Engineer: The target is a DUF7344 domain-containing protein from Natronorubrum: MGGTRITVDTIFELCRSRHRRLVLAKLSNRSRPMTVDELTAVLVEHERTQPSHSSSANESDRVALSLHHVHLPKLAAHDLIEYDRTDGYLEPTATFDRHESKITAVIDATESTFDTPRDCQ

The starting binder is a 63-residue minibinder: QLSKKEKKKIEKKARKYAKYMLDFAFDEFYSPEFLKTKKGRKKFEKLFEKLMKLYFKLYLQEQ

Here is the predicted structure of the unmutated complex.
Amino acid sequence: MGGTRITVDTIFELCRSRHRRLVLAKLSNRSRPMTVDELTAVLVEHERTQPSHSSSANESDRVALSLHHVHLPKLAAHDLIEYDRTDGYLEPTATFDRHESKITAVIDATESTFDTPRDCQ
Amino acid sequence: QLSKKEKKKIEKKARKYAKYMLDFAFDEFYSPEFLKTKKGRKKFEKLFEKLMKLYFKLYLQEQ
Repeated sequence: MGGTRITVDTIFELCRSRHRRLVLAKLSNRSRPMTVDELTAVLVEHERTQPSHSSSANESDRVALSLHHVHLPKLAAHDLIEYDRTDGYLEPTATFDRHESKITAVIDATESTFDTPRDCQ
Repeated sequence: QLSKKEKKKIEKKARKYAKYMLDFAFDEFYSPEFLKTKKGRKKFEKLFEKLMKLYFKLYLQEQ
């Protein structure tokens, strides 16, 4: 009974969001805690490489807010990360480690078809 | 080891989740106009089939 069980249904649901896919991919490449600031920078930079990107003075703030209020709480609710909202730190859990190959397979299947570079390659 | 009924149930879920994910992912990367092209439809079909097969494979590994 080690940690929370995650179904393939949940993995597909979590991987619908491009931002969540990038967060999960970053977690699979690192064995140490990450900060929300680091993730925000990654997501903002990734958006700048998208077609029809329109720059906004509030880009970084909006991405950080979505991480704090939507994406990281959702990952934490499924026990994939431990998220310290006060200090803006997160790290993968044993549940993430158990399901990492399945999560990565879904991310790879989605990202490779669109010819989009991935940080974890 | 899977009954005919179990295979149909899993296939139905696979189609649901593959389509659900693809509807979001395709629009994230491509314009709506690209899907109207032959090349865009071919990419959509390839990703859909890939995701369905992956769902089915991962579901069986859970058992």

Where does it sit?

Analyst: Its first and third helices cover a mostly helical target surface: hydrophobic Val8, Phe12, Val106 and Phe114, bordered by charged Asp9, Glu13, Arg16, Arg18 and Arg21. Every structure and binding effect here is a computational prediction, with nothing measured.

Engineer: In the binder's third helix, Leu47 touches target Thr113 and Phe114, and Leu54 touches Ala105 and Val106. Should I prioritize Leu47Ala + Leu54Val?

Analyst: No particular reason; predicted binding is unchanged. Ala47 loses Phe114, Val54 keeps both partners, and binder Leu51 gains target Ala109, perhaps compensating. The start remains the incumbent, our best so far.

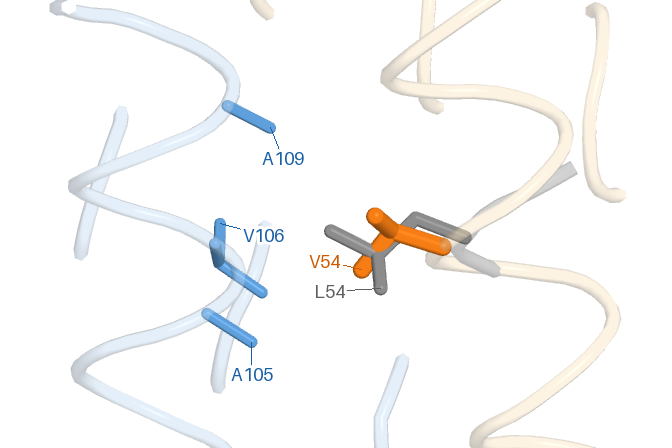
Leu54Val near target Ala105, Val106 and Ala109, with the old side chain gray, the new orange and target residues blue. Here and below, any dashes link polar atoms that lie close in one sampled model; the text counts only contacts that most of the models share.

Engineer: Binder Tyr17 rests against target Asp9 and Phe12; Glu62 touches Thr7 and hydrogen-bonds to Val8's backbone. Is Tyr17Ser + Glu62Trp likely to be stickier?

Analyst: No, likely less sticky. Ser17 hydrogen-bonds to Asp9, and Trp62 spreads across target Ile6, Ile11 and His99, but the Val8 hydrogen bond goes. Losing that bond or the tyrosine ring may outweigh the extra contact.

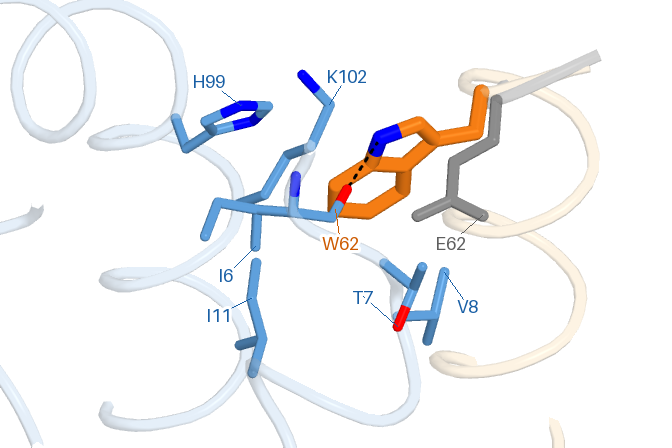
Glu62Trp with target Ile6, Thr7, Val8, Ile11, His99 and Lys102.

Engineer: Glu28, in the binder's first helix, bonds to target Arg18's backbone and salt-bridges Arg21. Should Glu28Val bind worse?

Analyst: No, about the same in the model. The binder shifts: Val28 meets target Thr110 and other residues gain contact with Phe12 and Cys15, possibly offsetting lost polar bonds.

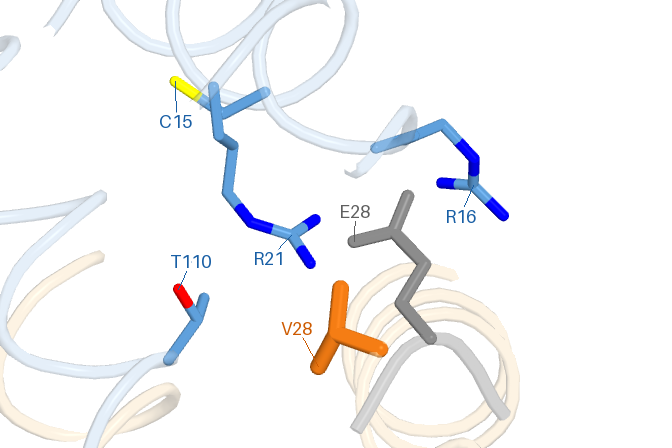
Glu28Val, old binder overlaid on the new pose, with target Cys15, Arg16, Arg21 and Thr110.

Engineer: Binder Tyr20 lies against target Arg16 and hydrogen-bonds to it. Would Tyr20Phe disrupt binding?

Analyst: No, predicted binding looks undisturbed. Phe20 touches target Glu13 and Arg16, with a backbone hydrogen bond to the latter, so the hydroxyl seems dispensable.

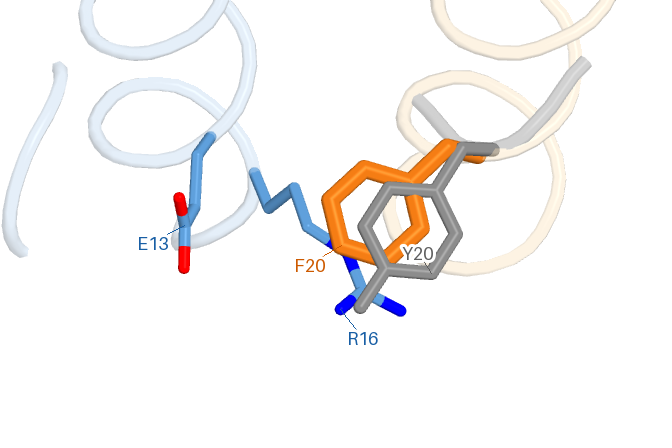
Tyr20Phe beside target Glu13 and Arg16.

Engineer: Binder Phe26 contacts target Phe114, while Lys43 only grazes Thr113. Does Phe26Leu + Lys43Leu tend to improve or spoil binding?

Analyst: It tends to spoil predicted binding. Leu43 reaches Thr113, but Leu26 has no lasting target contact, and binder Glu28 loses its backbone bond. The missing aromatic contact is a plausible cause.

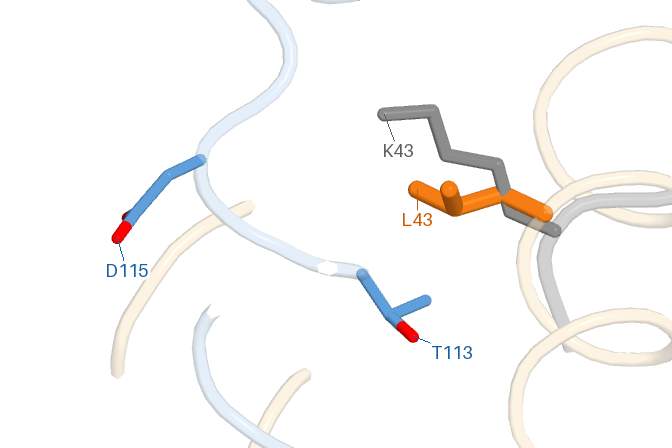
Lys43Leu near target Thr113 and Asp115.

Engineer: Binder Leu58 and Tyr59 both touch target Val8, and Leu58 also meets Lys102. Should I prioritize Leu58Tyr + Tyr59Asp?

Analyst: No, deprioritize it; predicted binding falls. Tyr58 keeps its partners, Asp59 hardly reaches Val8, and the binder moves, pulling its Met21 off target Phe12 and Cys15. Added bulk or charge beside hydrophobic Val8 could be responsible.

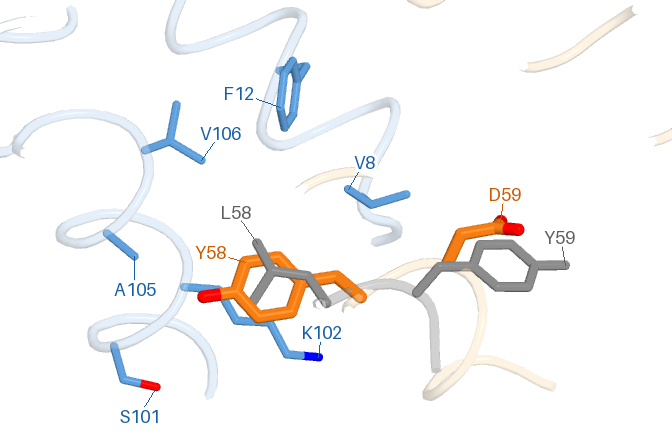
Leu58Tyr + Tyr59Asp with target Val8, Phe12, Lys102 and Val106.

Engineer: Back to binder Tyr20, against target Arg16. Is Tyr20Arg likely to be stickier?

Analyst: Yes, likely stickier, and it becomes the incumbent. Arg20 salt-bridges target Glu13 and has a backbone hydrogen bond to Arg16. The new charge pair, which neither aromatic residue can offer, apparently outweighs repulsion from Arg16.

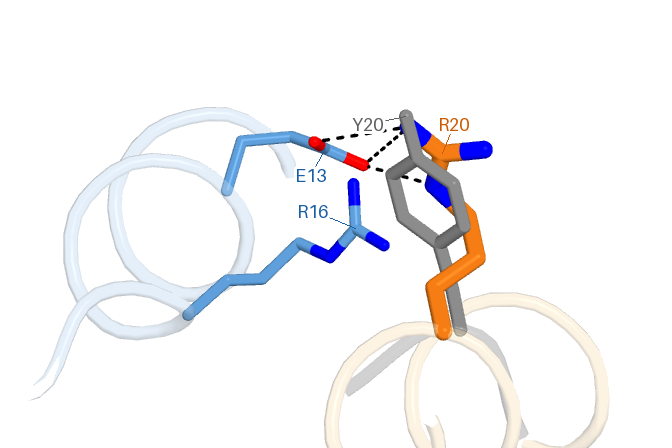
Tyr20Arg beside target Glu13 and Arg16.

Engineer: Binder Phe29 now touches target Arg18 and Phe114. Should Phe29Glu bind worse than the incumbent?

Analyst: No, about the same by prediction, so it is left out. Glu29 salt-bridges target Arg18 and Arg21, but binder Glu28 loses its Arg21 bridge, so this may be largely an exchange.

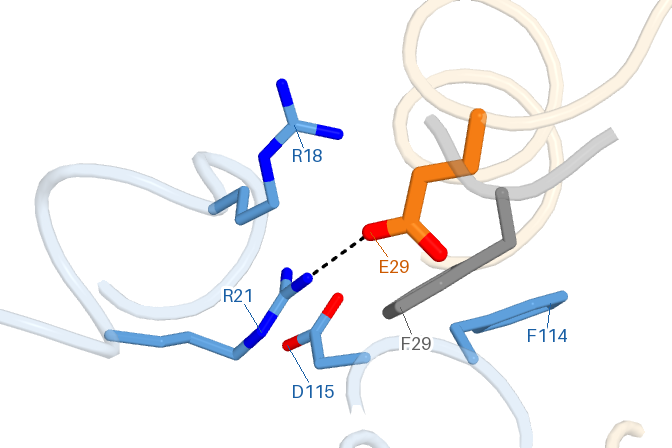
Phe29Glu, old binder overlaid on the new pose, with target Arg18, Arg21 and Phe114.

Engineer: Binder Arg20 pairs with target Glu13, and Tyr59 touches Val8. Would Arg20Leu + Tyr59Arg disrupt binding?

Analyst: Yes, modelled binding is disrupted. Arg59 still touches Val8, while Leu20 keeps only contact with target Arg16. The lost salt bridge is the natural suspect, though charge at 59 may contribute.

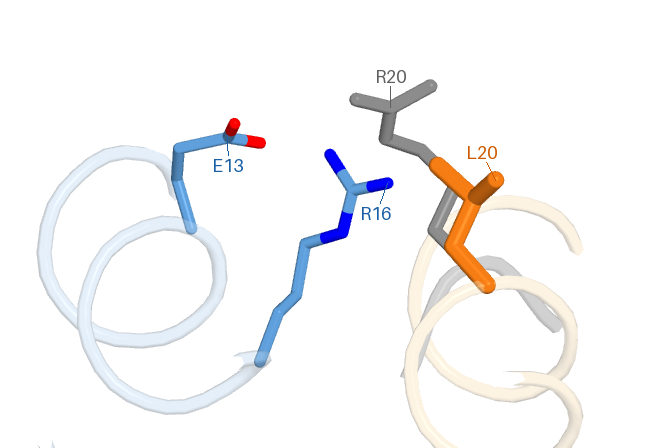
Arg20Leu beside target Glu13 and Arg16.

Engineer: Binder Glu28 engages target Arg18 and Arg21, and Leu54 sits against Ala105 and Val106. Does Glu28Gln + Leu54Phe improve or spoil binding?

Analyst: It spoils predicted binding badly. The model cannot place this variant reliably, so there are no contacts to interpret. Since position 28 tolerates valine, crowding by Phe54 is a reasonable guess.

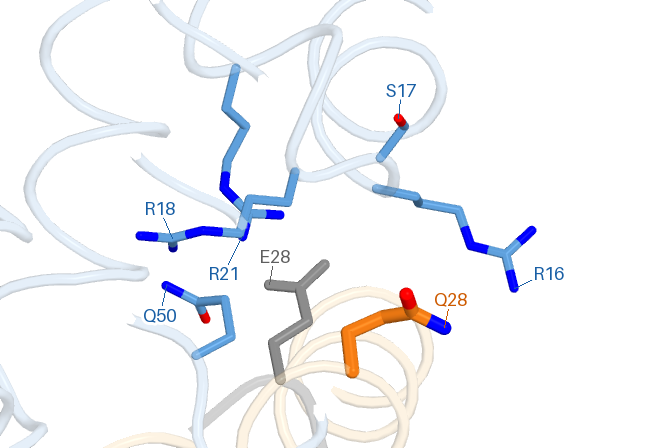
Glu28Gln, overlaid on the earlier pose, near target Arg16, Arg18 and Arg21.

Engineer: Binder Lys50 touches target Ala109 and hydrogen-bonds to Ser112. Should I prioritize Lys50Arg?

Analyst: No particular reason; expected binding is unchanged. Arg50 adds a hydrogen bond to target Thr113, but either long, basic side chain seems to serve.

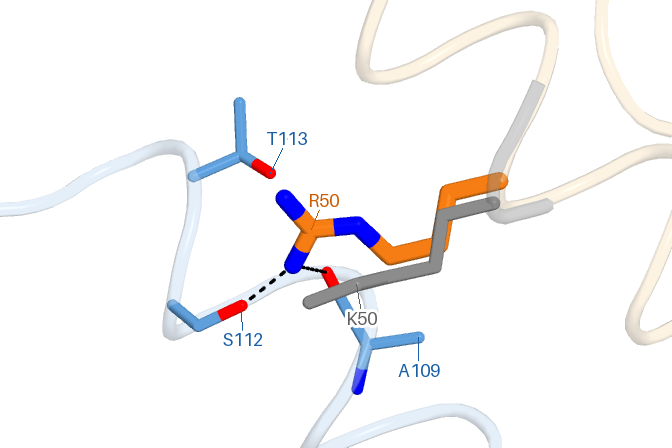
Lys50Arg with target Ala109, Ser112 and Thr113.

Engineer: Binder Phe24 lies against target Arg16, and Phe29 against Arg18 and Phe114. Is Phe24Gln + Phe29Glu likely to be stickier?

Analyst: Yes, likely stickier, and both swaps join the incumbent. Gln24 hydrogen-bonds to Arg16, while Glu29 bridges Arg18 and target Arg21, again replacing binder Glu28's bridge. Phe29Glu alone is neutral, which points to Gln24, by itself or with Glu29. Polar partners seem to suit this arginine-rich edge.

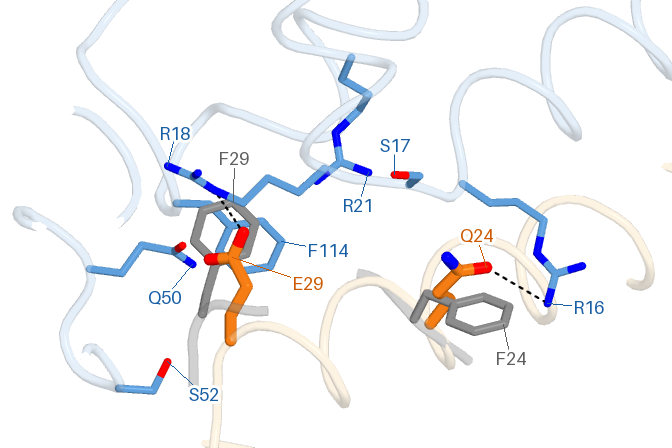
Phe24Gln + Phe29Glu, old binder overlaid on the new pose, with target Arg16, Arg18, Arg21 and Phe114.

Engineer: Binder Lys43 makes no consistent target contact. Should Lys43Leu alone bind worse?

Analyst: No, about the same in the model. Leu43 reaches target Thr113, though binder Glu29 loses its bridge to Arg21. This strengthens the suspicion of Phe26Leu earlier, although the background differs.

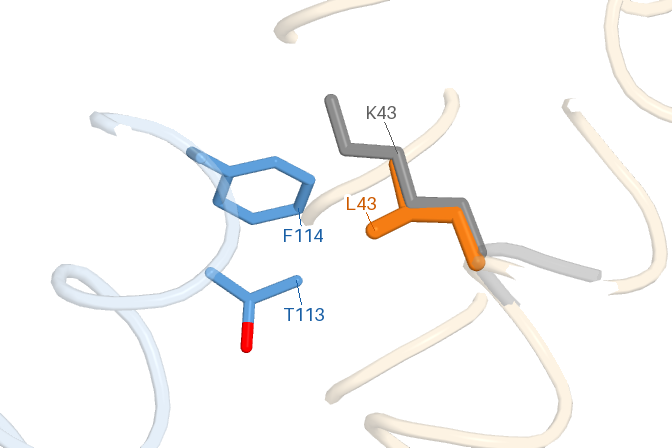
Lys43Leu near target Thr113 and Phe114.

Engineer: Binder Tyr59 still touches target Val8. Would Tyr59Val disrupt binding?

Analyst: No, predicted binding looks undisturbed, and the incumbent stands. Val59 keeps that contact, suggesting a small hydrophobic group suffices.

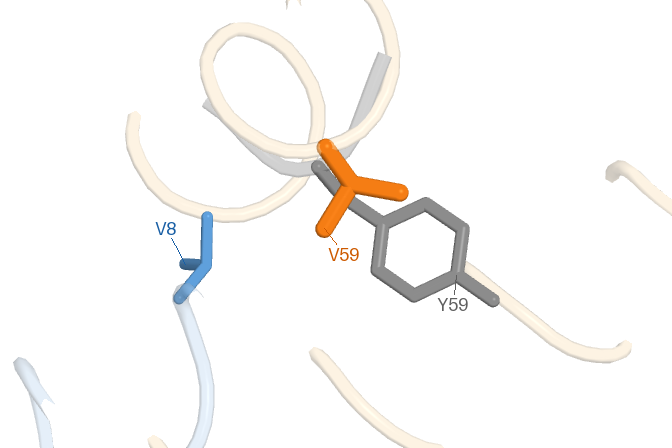
Tyr59Val beside target Val8.

Engineer: Binder Glu28 bonds to target Arg18's backbone, and Glu29 bridges Arg18 and Arg21. Does Glu28Asp + Glu29Pro improve or spoil binding?

Analyst: It spoils predicted binding severely. Neither new residue holds on to the target, and binder Gln24 loses its hydrogen bond to Arg16. Aspartate may be too short, and proline both removes a charge and may distort the helix end.

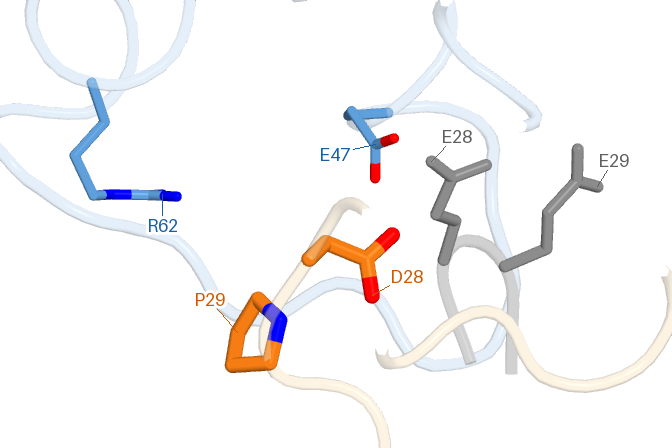
Glu28Asp + Glu29Pro, old binder overlaid on the new pose, with target Glu47 and Arg62.

Engineer: Binder Ala25 just brushes target Arg16 and Arg21, and Leu54 contacts Ala105 and Val106. Should I prioritize Ala25Ser + Leu54Val?

Analyst: No, deprioritize it; predicted binding falls sharply. Ser25 hydrogen-bonds to Arg21 and touches target Phe114, and Val54 adds Phe12, so the contacts don't explain the drop. Val54 is tolerated in the earlier pairing, which casts suspicion on Ser25 without isolating it.

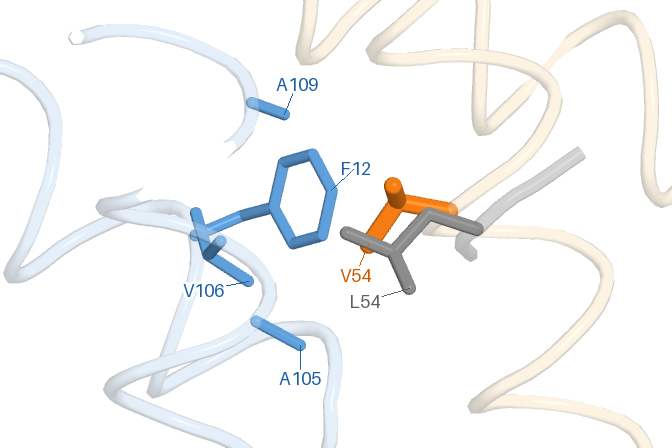
Leu54Val with target Phe12, Ala105, Val106 and Ala109.

Engineer: Which design comes out best?

Analyst: The one carrying Tyr20Arg + Phe24Gln + Phe29Glu, predicted to bind far better than the start, with a confidently modelled interface: QLSKKEKKKIEKKARKYAKRMLDQAFDEEYSPEFLKTKKGRKKFEKLFEKLMKLYFKLYLQEQ

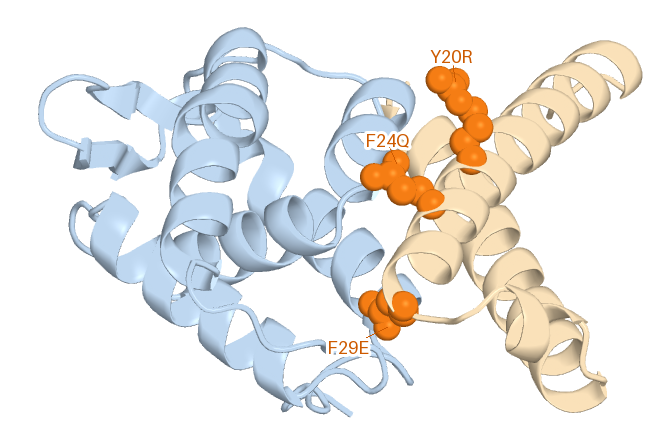
The final complex, target pale blue and binder pale orange, with changed side chains as orange spheres.

Engineer: What does this target want from a binder?

Analyst: The predictions favor a hydrophobic center with a polar rim. Binder Tyr17, Met21, Leu51, Leu54, Tyr55 and Leu58 cover the target's Val8, Phe12 and Val106 patch. Around it, binder Lys13 pairs with target Asp9, and Glu62 bonds to Val8's backbone. The gains come with arginine at 20 for target Glu13, and glutamine at 24 for Arg16 together with glutamate at 29 for Arg18 and Arg21. Binder positions 43, 50 and 59 tolerate some change.

On the evidence of paired swaps only, the predictions argue against losing the charge at 20, shrinking Tyr17 or Phe26, extra bulk at 54, 58 or 62, charge at 59, serine at 25, and aspartate at 28 with proline at 29.